Engineer: The target is a bacterial type II toxin-antitoxin system RelE/ParE family toxin.

Target sequence: MIRKIISYKENFVSFYRKQNEKIQEKIEYAFDLVRYEKQVPKKFFKYLENTNGIYEIRVITTFKSIRILCFFDKGQLVVLTNCFIKKTQKTPKKEIKLAEKLKKEYLTEKYGGK

Starting minibinder: DPSGVTEVEVLRAARIARRALRKYGRRGELSSAERRLLREAIRILKSAKDPRAASPAIRATYRLVRKYE

In silico complex, binder last:
Amino acid sequence: MIRKIISYKENFVSFYRKQNEKIQEKIEYAFDLVRYEKQVPKKFFKYLENTNGIYEIRVITTFKSIRILCFFDKGQLVVLTNCFIKKTQKTPKKEIKLAEKLKKEYLTEKYGGK
Amino acid sequence: DPSGVTEVEVLRAARIARRALRKYGRRGELSSAERRLLREAIRILKSAKDPRAASPAIRATYRLVRKYE
Repeated sequence: MIRKIISYKENFVSFYRKQNEKIQEKIEYAFDLVRYEKQVPKKFFKYLENTNGIYEIRVITTFKSIRILCFFDKGQLVVLTNCFIKKTQKTPKKEIKLAEKLKKEYLTEKYGGK
Repeated sequence: DPSGVTEVEVLRAARIARRALRKYGRRGELSSAERRLLREAIRILKSAKDPRAASPAIRATYRLVRKYE
């Protein structure tokens, strides 16, 4: 295992529990790539340009495209923030802003805001 | 976190336990004790407020699933 995945607050957990088992399985496949692959294909894991360190885990299914926003804490700890179903070509600005806010809150709680 | 158990790992184990109960139960491969173990594990994993309290249920789930896979 190269990377560990955790969630911050209820956003991912609540989203995951609403998905059927086939969708959950595809999420877990993408997570295993992030956990074990030195180089994760950009189809599954991508840095969002012009953000404050926000990455996107990408899960494409027959009926919907799922995006899970996350950031790195200390290099190899992946912290999940918010999730959404992608309806447009670009990641919505509101979702990025929420992920950045959650990142700031997380780091403040863990490290005192420094 | 020094515990190593996270909510993400609890969710994964719950899915694996539910799938195992359905798959191996449908095939008639599970003993009564193994069915009870998986049902209890699912209950704990679904309701655990602290992921560390779920750790025994996670280990029991993976130990049982390994027997059949």

Analyst: All structures and binding verdicts here are predictions, with no experiment behind them.

Engineer: What verdict would you give the binder substitutions V8I and R66A?

Analyst: Neutral; predicted binding is flat. Binder V8, in helix 1, lies against target I5, I6, S7, F12 and F31, and isoleucine keeps that mostly hydrophobic company. Binder position 66, in helix 3, has no lasting target contact either way. The starting design remains the incumbent, our best so far.

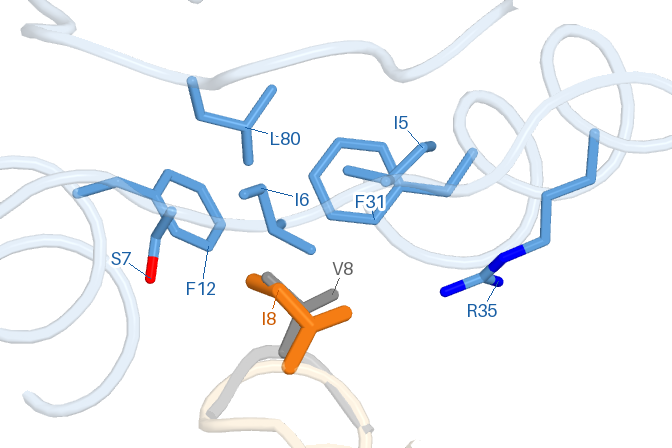
V8I near target I5, I6, F12 and F31, with the old side chain gray, the new one orange and target residues blue. Throughout, dashed lines are the polar contacts of just the one model drawn; some don't hold up in repeat predictions, and the text doesn't count them.

Engineer: Would G4W with R18Y make the binder better?

Analyst: Probably not; the prediction looks unchanged. Binder loop residue G4 makes a backbone hydrogen bond to target K4, which tryptophan only grazes. Tyrosine rests against target E21, giving up arginine's salt bridge to it and a hydrogen bond to target Q24. A new salt bridge from binder E9 to target R35 may compensate. The incumbent stays.

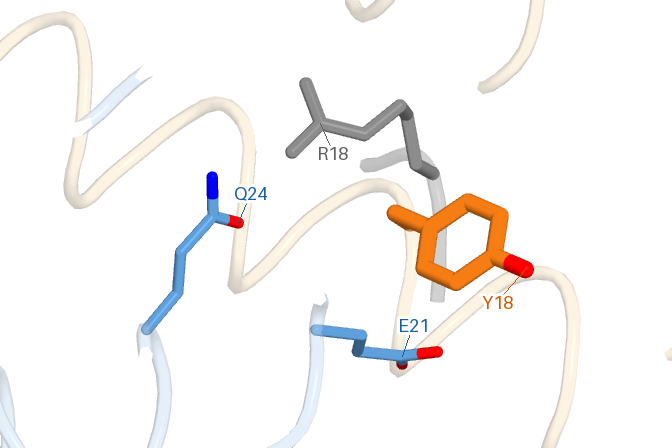
R18Y beside target E21 and Q24.

Engineer: Can you tell me whether V8L with R15K makes this a weaker binder?

Analyst: Yes, it is predicted to be weaker, so neither is kept. Binder V8 sits in the hydrophobic patch and R15 lies along target Q24 and E25. This candidate has no reliable pose, so contacts cannot show which substitution is responsible.

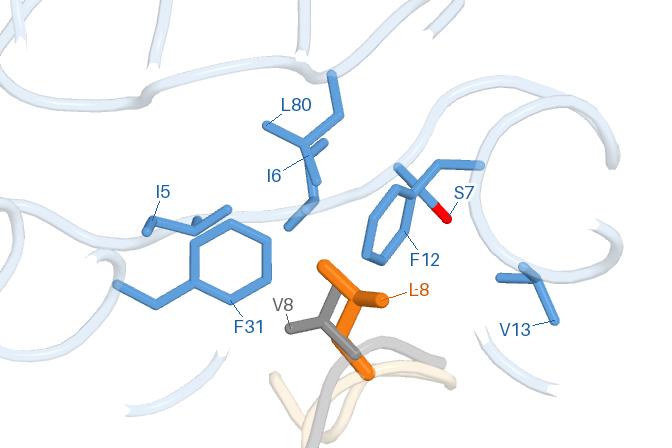
V8L among target I5, I6, F12 and F31.

Engineer: Does T6I with L11S improve binding, or is it a liability?

Analyst: It's a large predicted liability, and is dropped. In the incumbent, binder T6 touches target I6, while binder L11 nestles among target F12, V13, Y16 and R17. The candidate cannot be placed confidently. A small, polar serine plausibly forfeits leucine's packing, though T6I may contribute.

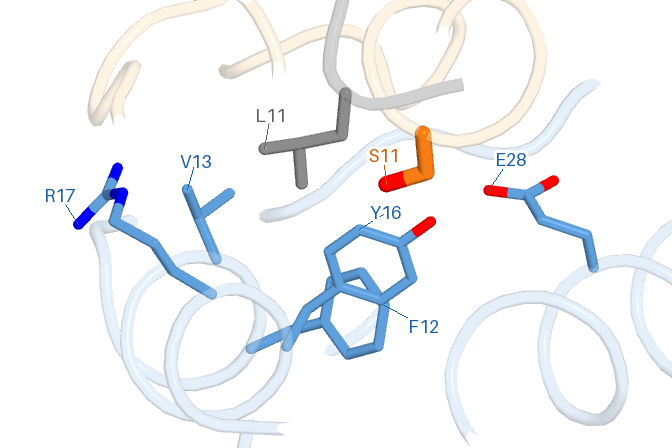
L11S facing target F12, V13, Y16 and R17.

Engineer: What is your verdict on L11T with R18D?

Analyst: Very unfavourable; predicted binding falls sharply, and the incumbent stands. With no dependable pose, I can only infer why. Threonine offers less hydrophobic surface to target F12 and Y16, and aspartate puts a negative charge where arginine pairs with target E21.

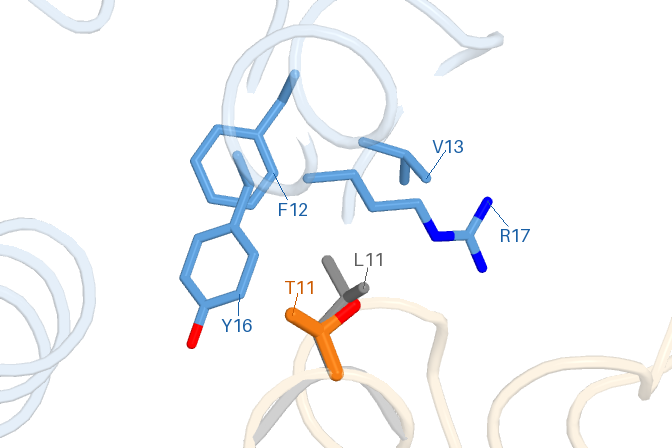
L11T laid onto the earlier design's pose, near target F12, V13, Y16 and R17.

Engineer: Would V8D with E9Q make the binder better?

Analyst: Probably not; it is predicted to be far worse, and both are left behind. Binder E9 only brushes target K4, whereas V8 is surrounded by largely nonpolar target residues. The cost of burying a charge is the likelier explanation, but the new pose is too uncertain to confirm it.

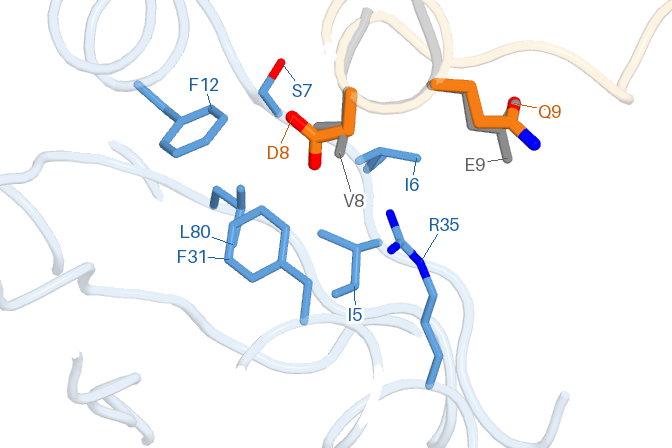
V8D and E9Q laid onto the earlier design's pose, with target I5, F12, F31 and R35.

Engineer: Is the binder weaker with V8Y and L11D?

Analyst: Yes, much weaker in the prediction, so the incumbent holds. Both positions normally pack around target F12, and no convincing arrangement emerges once they change. Tyrosine may be too bulky, while aspartate is poorly suited to replacing a hydrophobic contact.

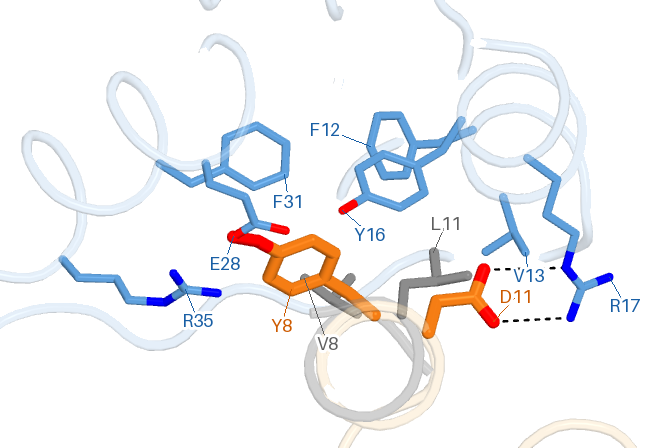
V8Y and L11D with target F12, V13, Y16 and F31.

Engineer: Does T6L with E7W help binding, or hurt it?

Analyst: It hurts predicted binding, and neither carries forward. Binder T6 meets target I6, and binder E7 rests on target V13, near the like-charged target E10. Tryptophan would remove that repulsion, but any benefit seems outweighed. Without a trustworthy pose, the cause stays open.

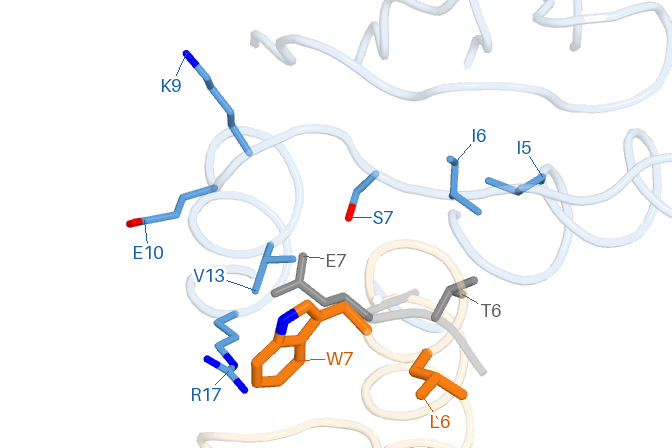
E7W and T6L near target I6, E10 and V13.

Engineer: How would you judge V8L with K23L?

Analyst: Neutral; computed binding holds level, and the incumbent stays. Leucine at binder position 8 retains target I5, I6, S7 and F12 but loses F31. Binder position 23 has no stable contact in either form. This points toward R15K as the trouble in the earlier V8L candidate, although neither is tested alone.

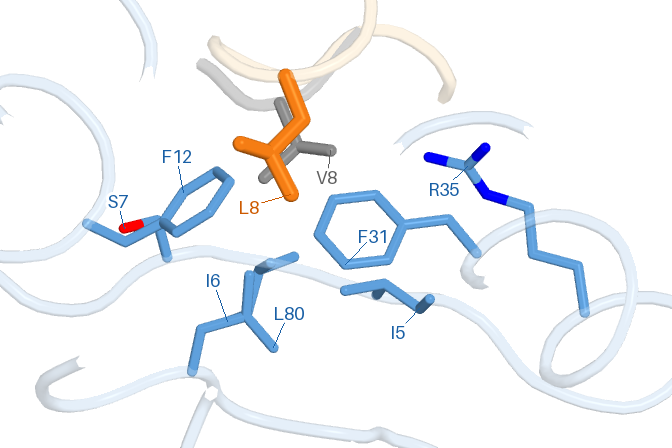
V8L beside target I5, I6, S7, F12 and F31.

Engineer: Would A14E with K46R make a better binder?

Analyst: Probably, yes; the prediction improves, and this becomes the incumbent. Alanine at binder position 14 has no steady partner, but glutamate reaches from helix 1 to form a salt bridge with target R17. Binder position 46, in helix 2, only skims that arginine before and after. The new charge pair is a plausible reason, though the substitutions arrive together.

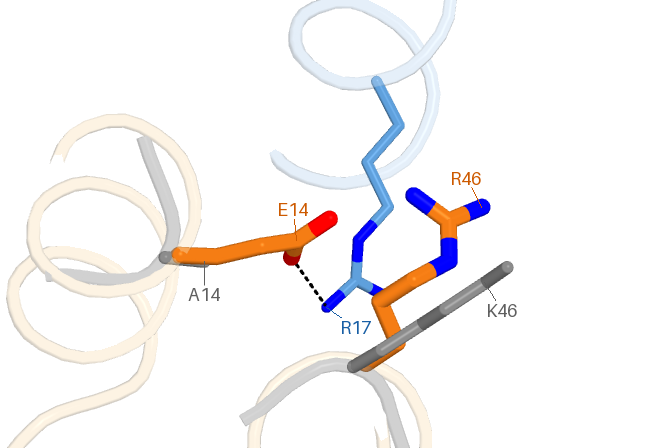
A14E and K46R with target R17.

Engineer: I wonder whether E7K with R12M weakens the binder.

Analyst: Yes, modelled binding weakens, so both are discarded. Lysine turns the repulsion with target E10 into a salt bridge, but gives up target S7 and V13. Methionine lies against target Y16, E28 and F31, without arginine's bridge to target D32. Binder T6 and R19 gain contacts, yet binder V8 loses target I5, L11 loses target F12, and E14 loses its bridge to target R17. Those losses appear to outweigh the gains.

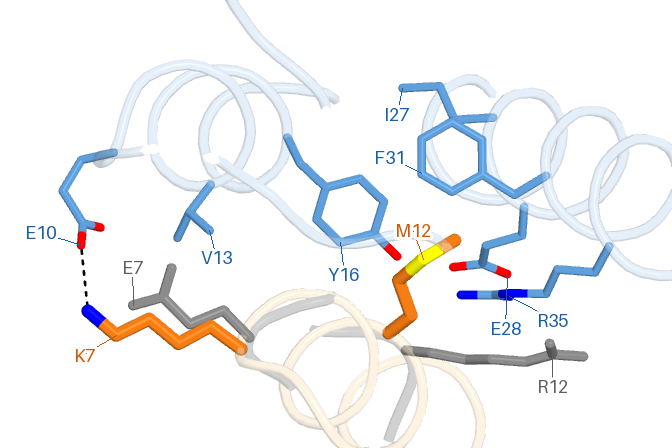
R12M and E7K with target E10, Y16, E28 and F31.

Engineer: Is R12K with R22N an improvement or a liability?

Analyst: Neither; it's neutral in the prediction. Lysine reproduces arginine's packing against target E28 and its bridge to target D32, suggesting that a positive charge suffices here. Asparagine drops binder R22's bridge to target E21 at no evident cost. The incumbent is unchanged.

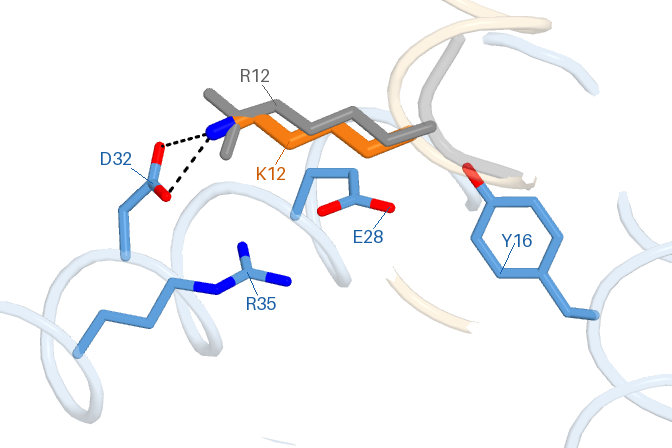
R12K near target Y16, E28, D32 and R35.

Engineer: What verdict would you give E14H with R18W?

Analyst: Unfavourable; expected binding goes down, and the pair is set aside. Histidine loses the bridge to target R17, tryptophan loses a marginal touch on target E21, and binder L11 slips off target F12. That fits a useful role for binder E14, without isolating it.

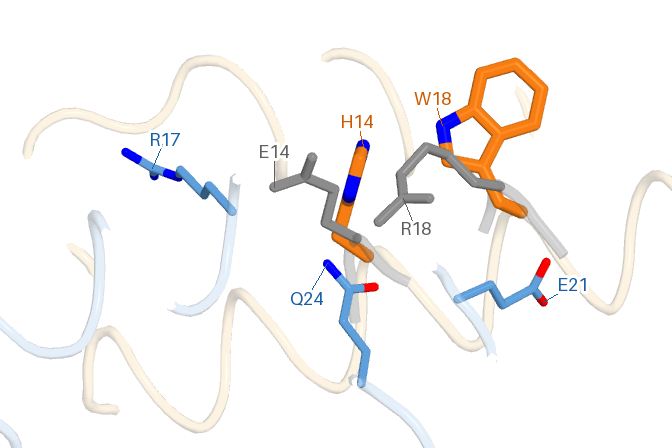
E14H and R18W beside target R17, E21 and Q24.

Engineer: Would V8E with R22L improve the binder?

Analyst: Probably not; the prediction looks far worse, so the incumbent remains. Glutamate brings a charge to where valine meets target I5, I6 and F31, and leucine cannot bridge to target E21. The pose is unresolved, but that bridge seems dispensable in the R22N candidate, so I suspect the buried acid.

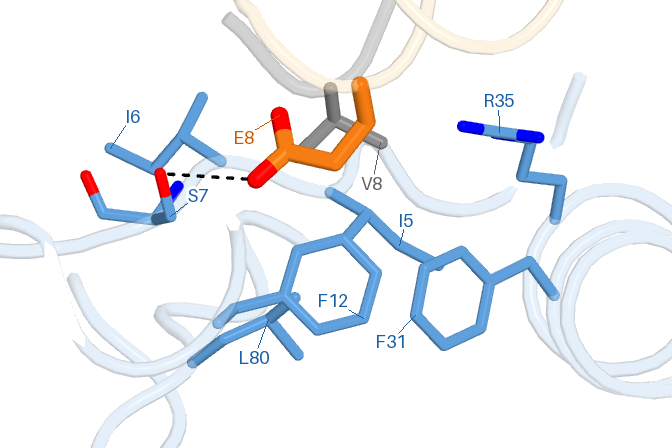
V8E among target I5, I6, F12 and F31.

Engineer: Does E7Q with E9D make it a weaker binder?

Analyst: Not weaker; predicted to be stronger, in fact, and it becomes the incumbent. Glutamine stays against target V13 and sheds the repulsion with target E10, though a hydrogen bond to target S7 goes. Aspartate bridges to target R35, where glutamate has no consistent contact. Binder T6 gains packing with target K4 and a hydrogen bond to the target I5 backbone, and binder R15 bridges to target E21, while binder V8 loses target I6. Better charge matching at either position may explain the gain.

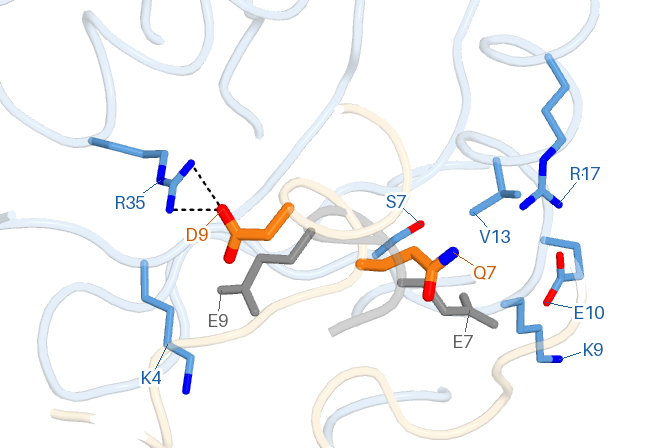
E7Q and E9D with target S7, E10, V13 and R35.

Engineer: Does R19H with R22H improve binding, or is it a liability?

Analyst: Neither; computed binding is about the same, and the incumbent stays. Both helix 1 arginines form salt bridges with target E21. Binder H19 still touches and hydrogen bonds to it, while H22 disengages, so these two bridges seem optional.

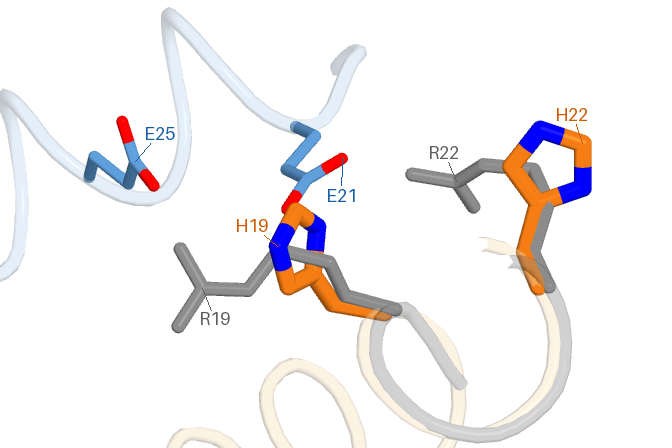
R19H and R22H near target E21 and E25.

Engineer: What is the verdict on D9Q with R22H?

Analyst: Unfavourable; predicted binding drops, and neither is adopted. The bridges to target R35 and E21 at these positions disappear. Binder T6 also loses its hold on target K4 and I5, and binder R15 its packing against target E28, despite new contacts from binder V8 and R18. Since the previous candidate tolerates R22H, D9Q is the likelier cause.

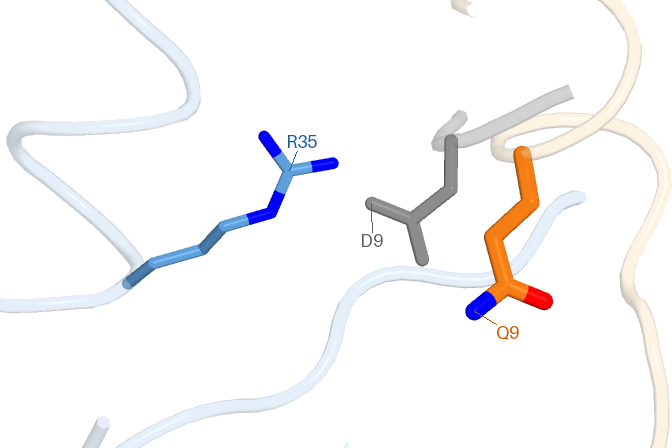
D9Q beside target R35.

Engineer: Would R22M with L45F make the binder better?

Analyst: Probably, yes; predicted binding rises, making this the incumbent. Methionine gives up the bridge to target E21. In helix 2, binder position 45 goes from grazing target R17 to making a backbone hydrogen bond with it. Binder R46 now leans on that arginine despite their like charges, and binder P2 gains a backbone hydrogen bond to target K4. The phenyl ring has no evident target contact, so any effect it has may be indirect.

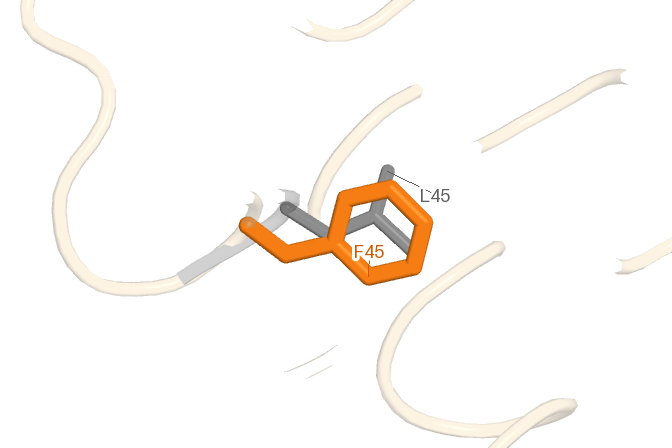
L45F, with no target residue close enough to be drawn.

Engineer: Can you tell me whether R12K with F45I weakens the binder?

Analyst: Yes, it is predicted to be far weaker, and the incumbent stands. Binder R12 bridges to target E28 and D32 and hydrogen bonds to the E28 backbone, whereas lysine merely rests against E28. Isoleucine loses the hydrogen bond to target R17. R12K is tolerated in an earlier candidate, so either F45I does the damage, arginine matters more in this setting, or both.

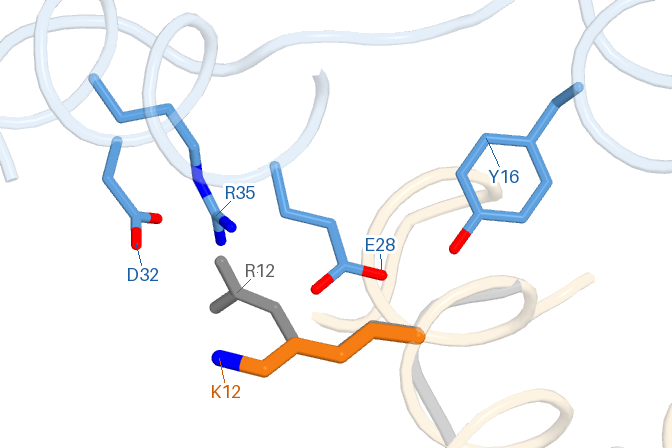
R12K with target Y16, E28, D32 and R35.

Engineer: Which design ranks best overall?

Analyst: The one carrying E7Q, E9D, A14E, R22M, L45F and K46R. It ranks far above the start, and its predicted interface is confident.

Final sequence: DPSGVTQVDVLRAERIARRALMKYGRRGELSSAERRLLREAIRIFRSAKDPRAASPAIRATYRLVRKYE

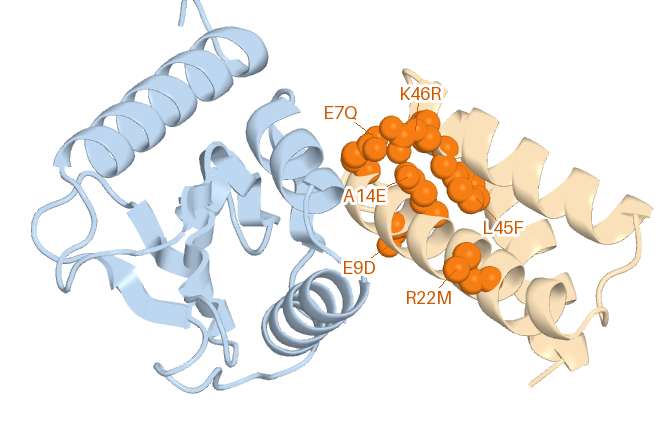
The whole final complex, with the target pale blue, the binder pale orange and side chains that differ from the start as orange spheres.

Engineer: What does this target want from a binder?

Analyst: The predictions favour a helix with a hydrophobic centre and well-matched charges around it. Binder position 8 suits an aliphatic side chain facing target I5 and F31: valine, with isoleucine and leucine tolerated in some pairings. Position 11 suits leucine against target F12, V13, Y16 and R17. Every candidate with an acid or tyrosine at 8, or a small polar or acidic residue at 11, fares far worse.

Around that centre, the favoured binder has neutral glutamine at 7 near target E10, aspartate at 9 for target R35, and glutamate at 14 for target R17. Arginines at 12 and 15 serve the acidic stretch of target E21, E25, E28 and D32, and lysine is not a dependable replacement. Position 22 can do without its charge.

At the edges, the predictions favour keeping the binder's opening loop, including T6, against target K4, I5 and I6, and keeping binder F45, whose backbone meets target R17. Because all substitutions come in pairs, each single-position preference remains an inference.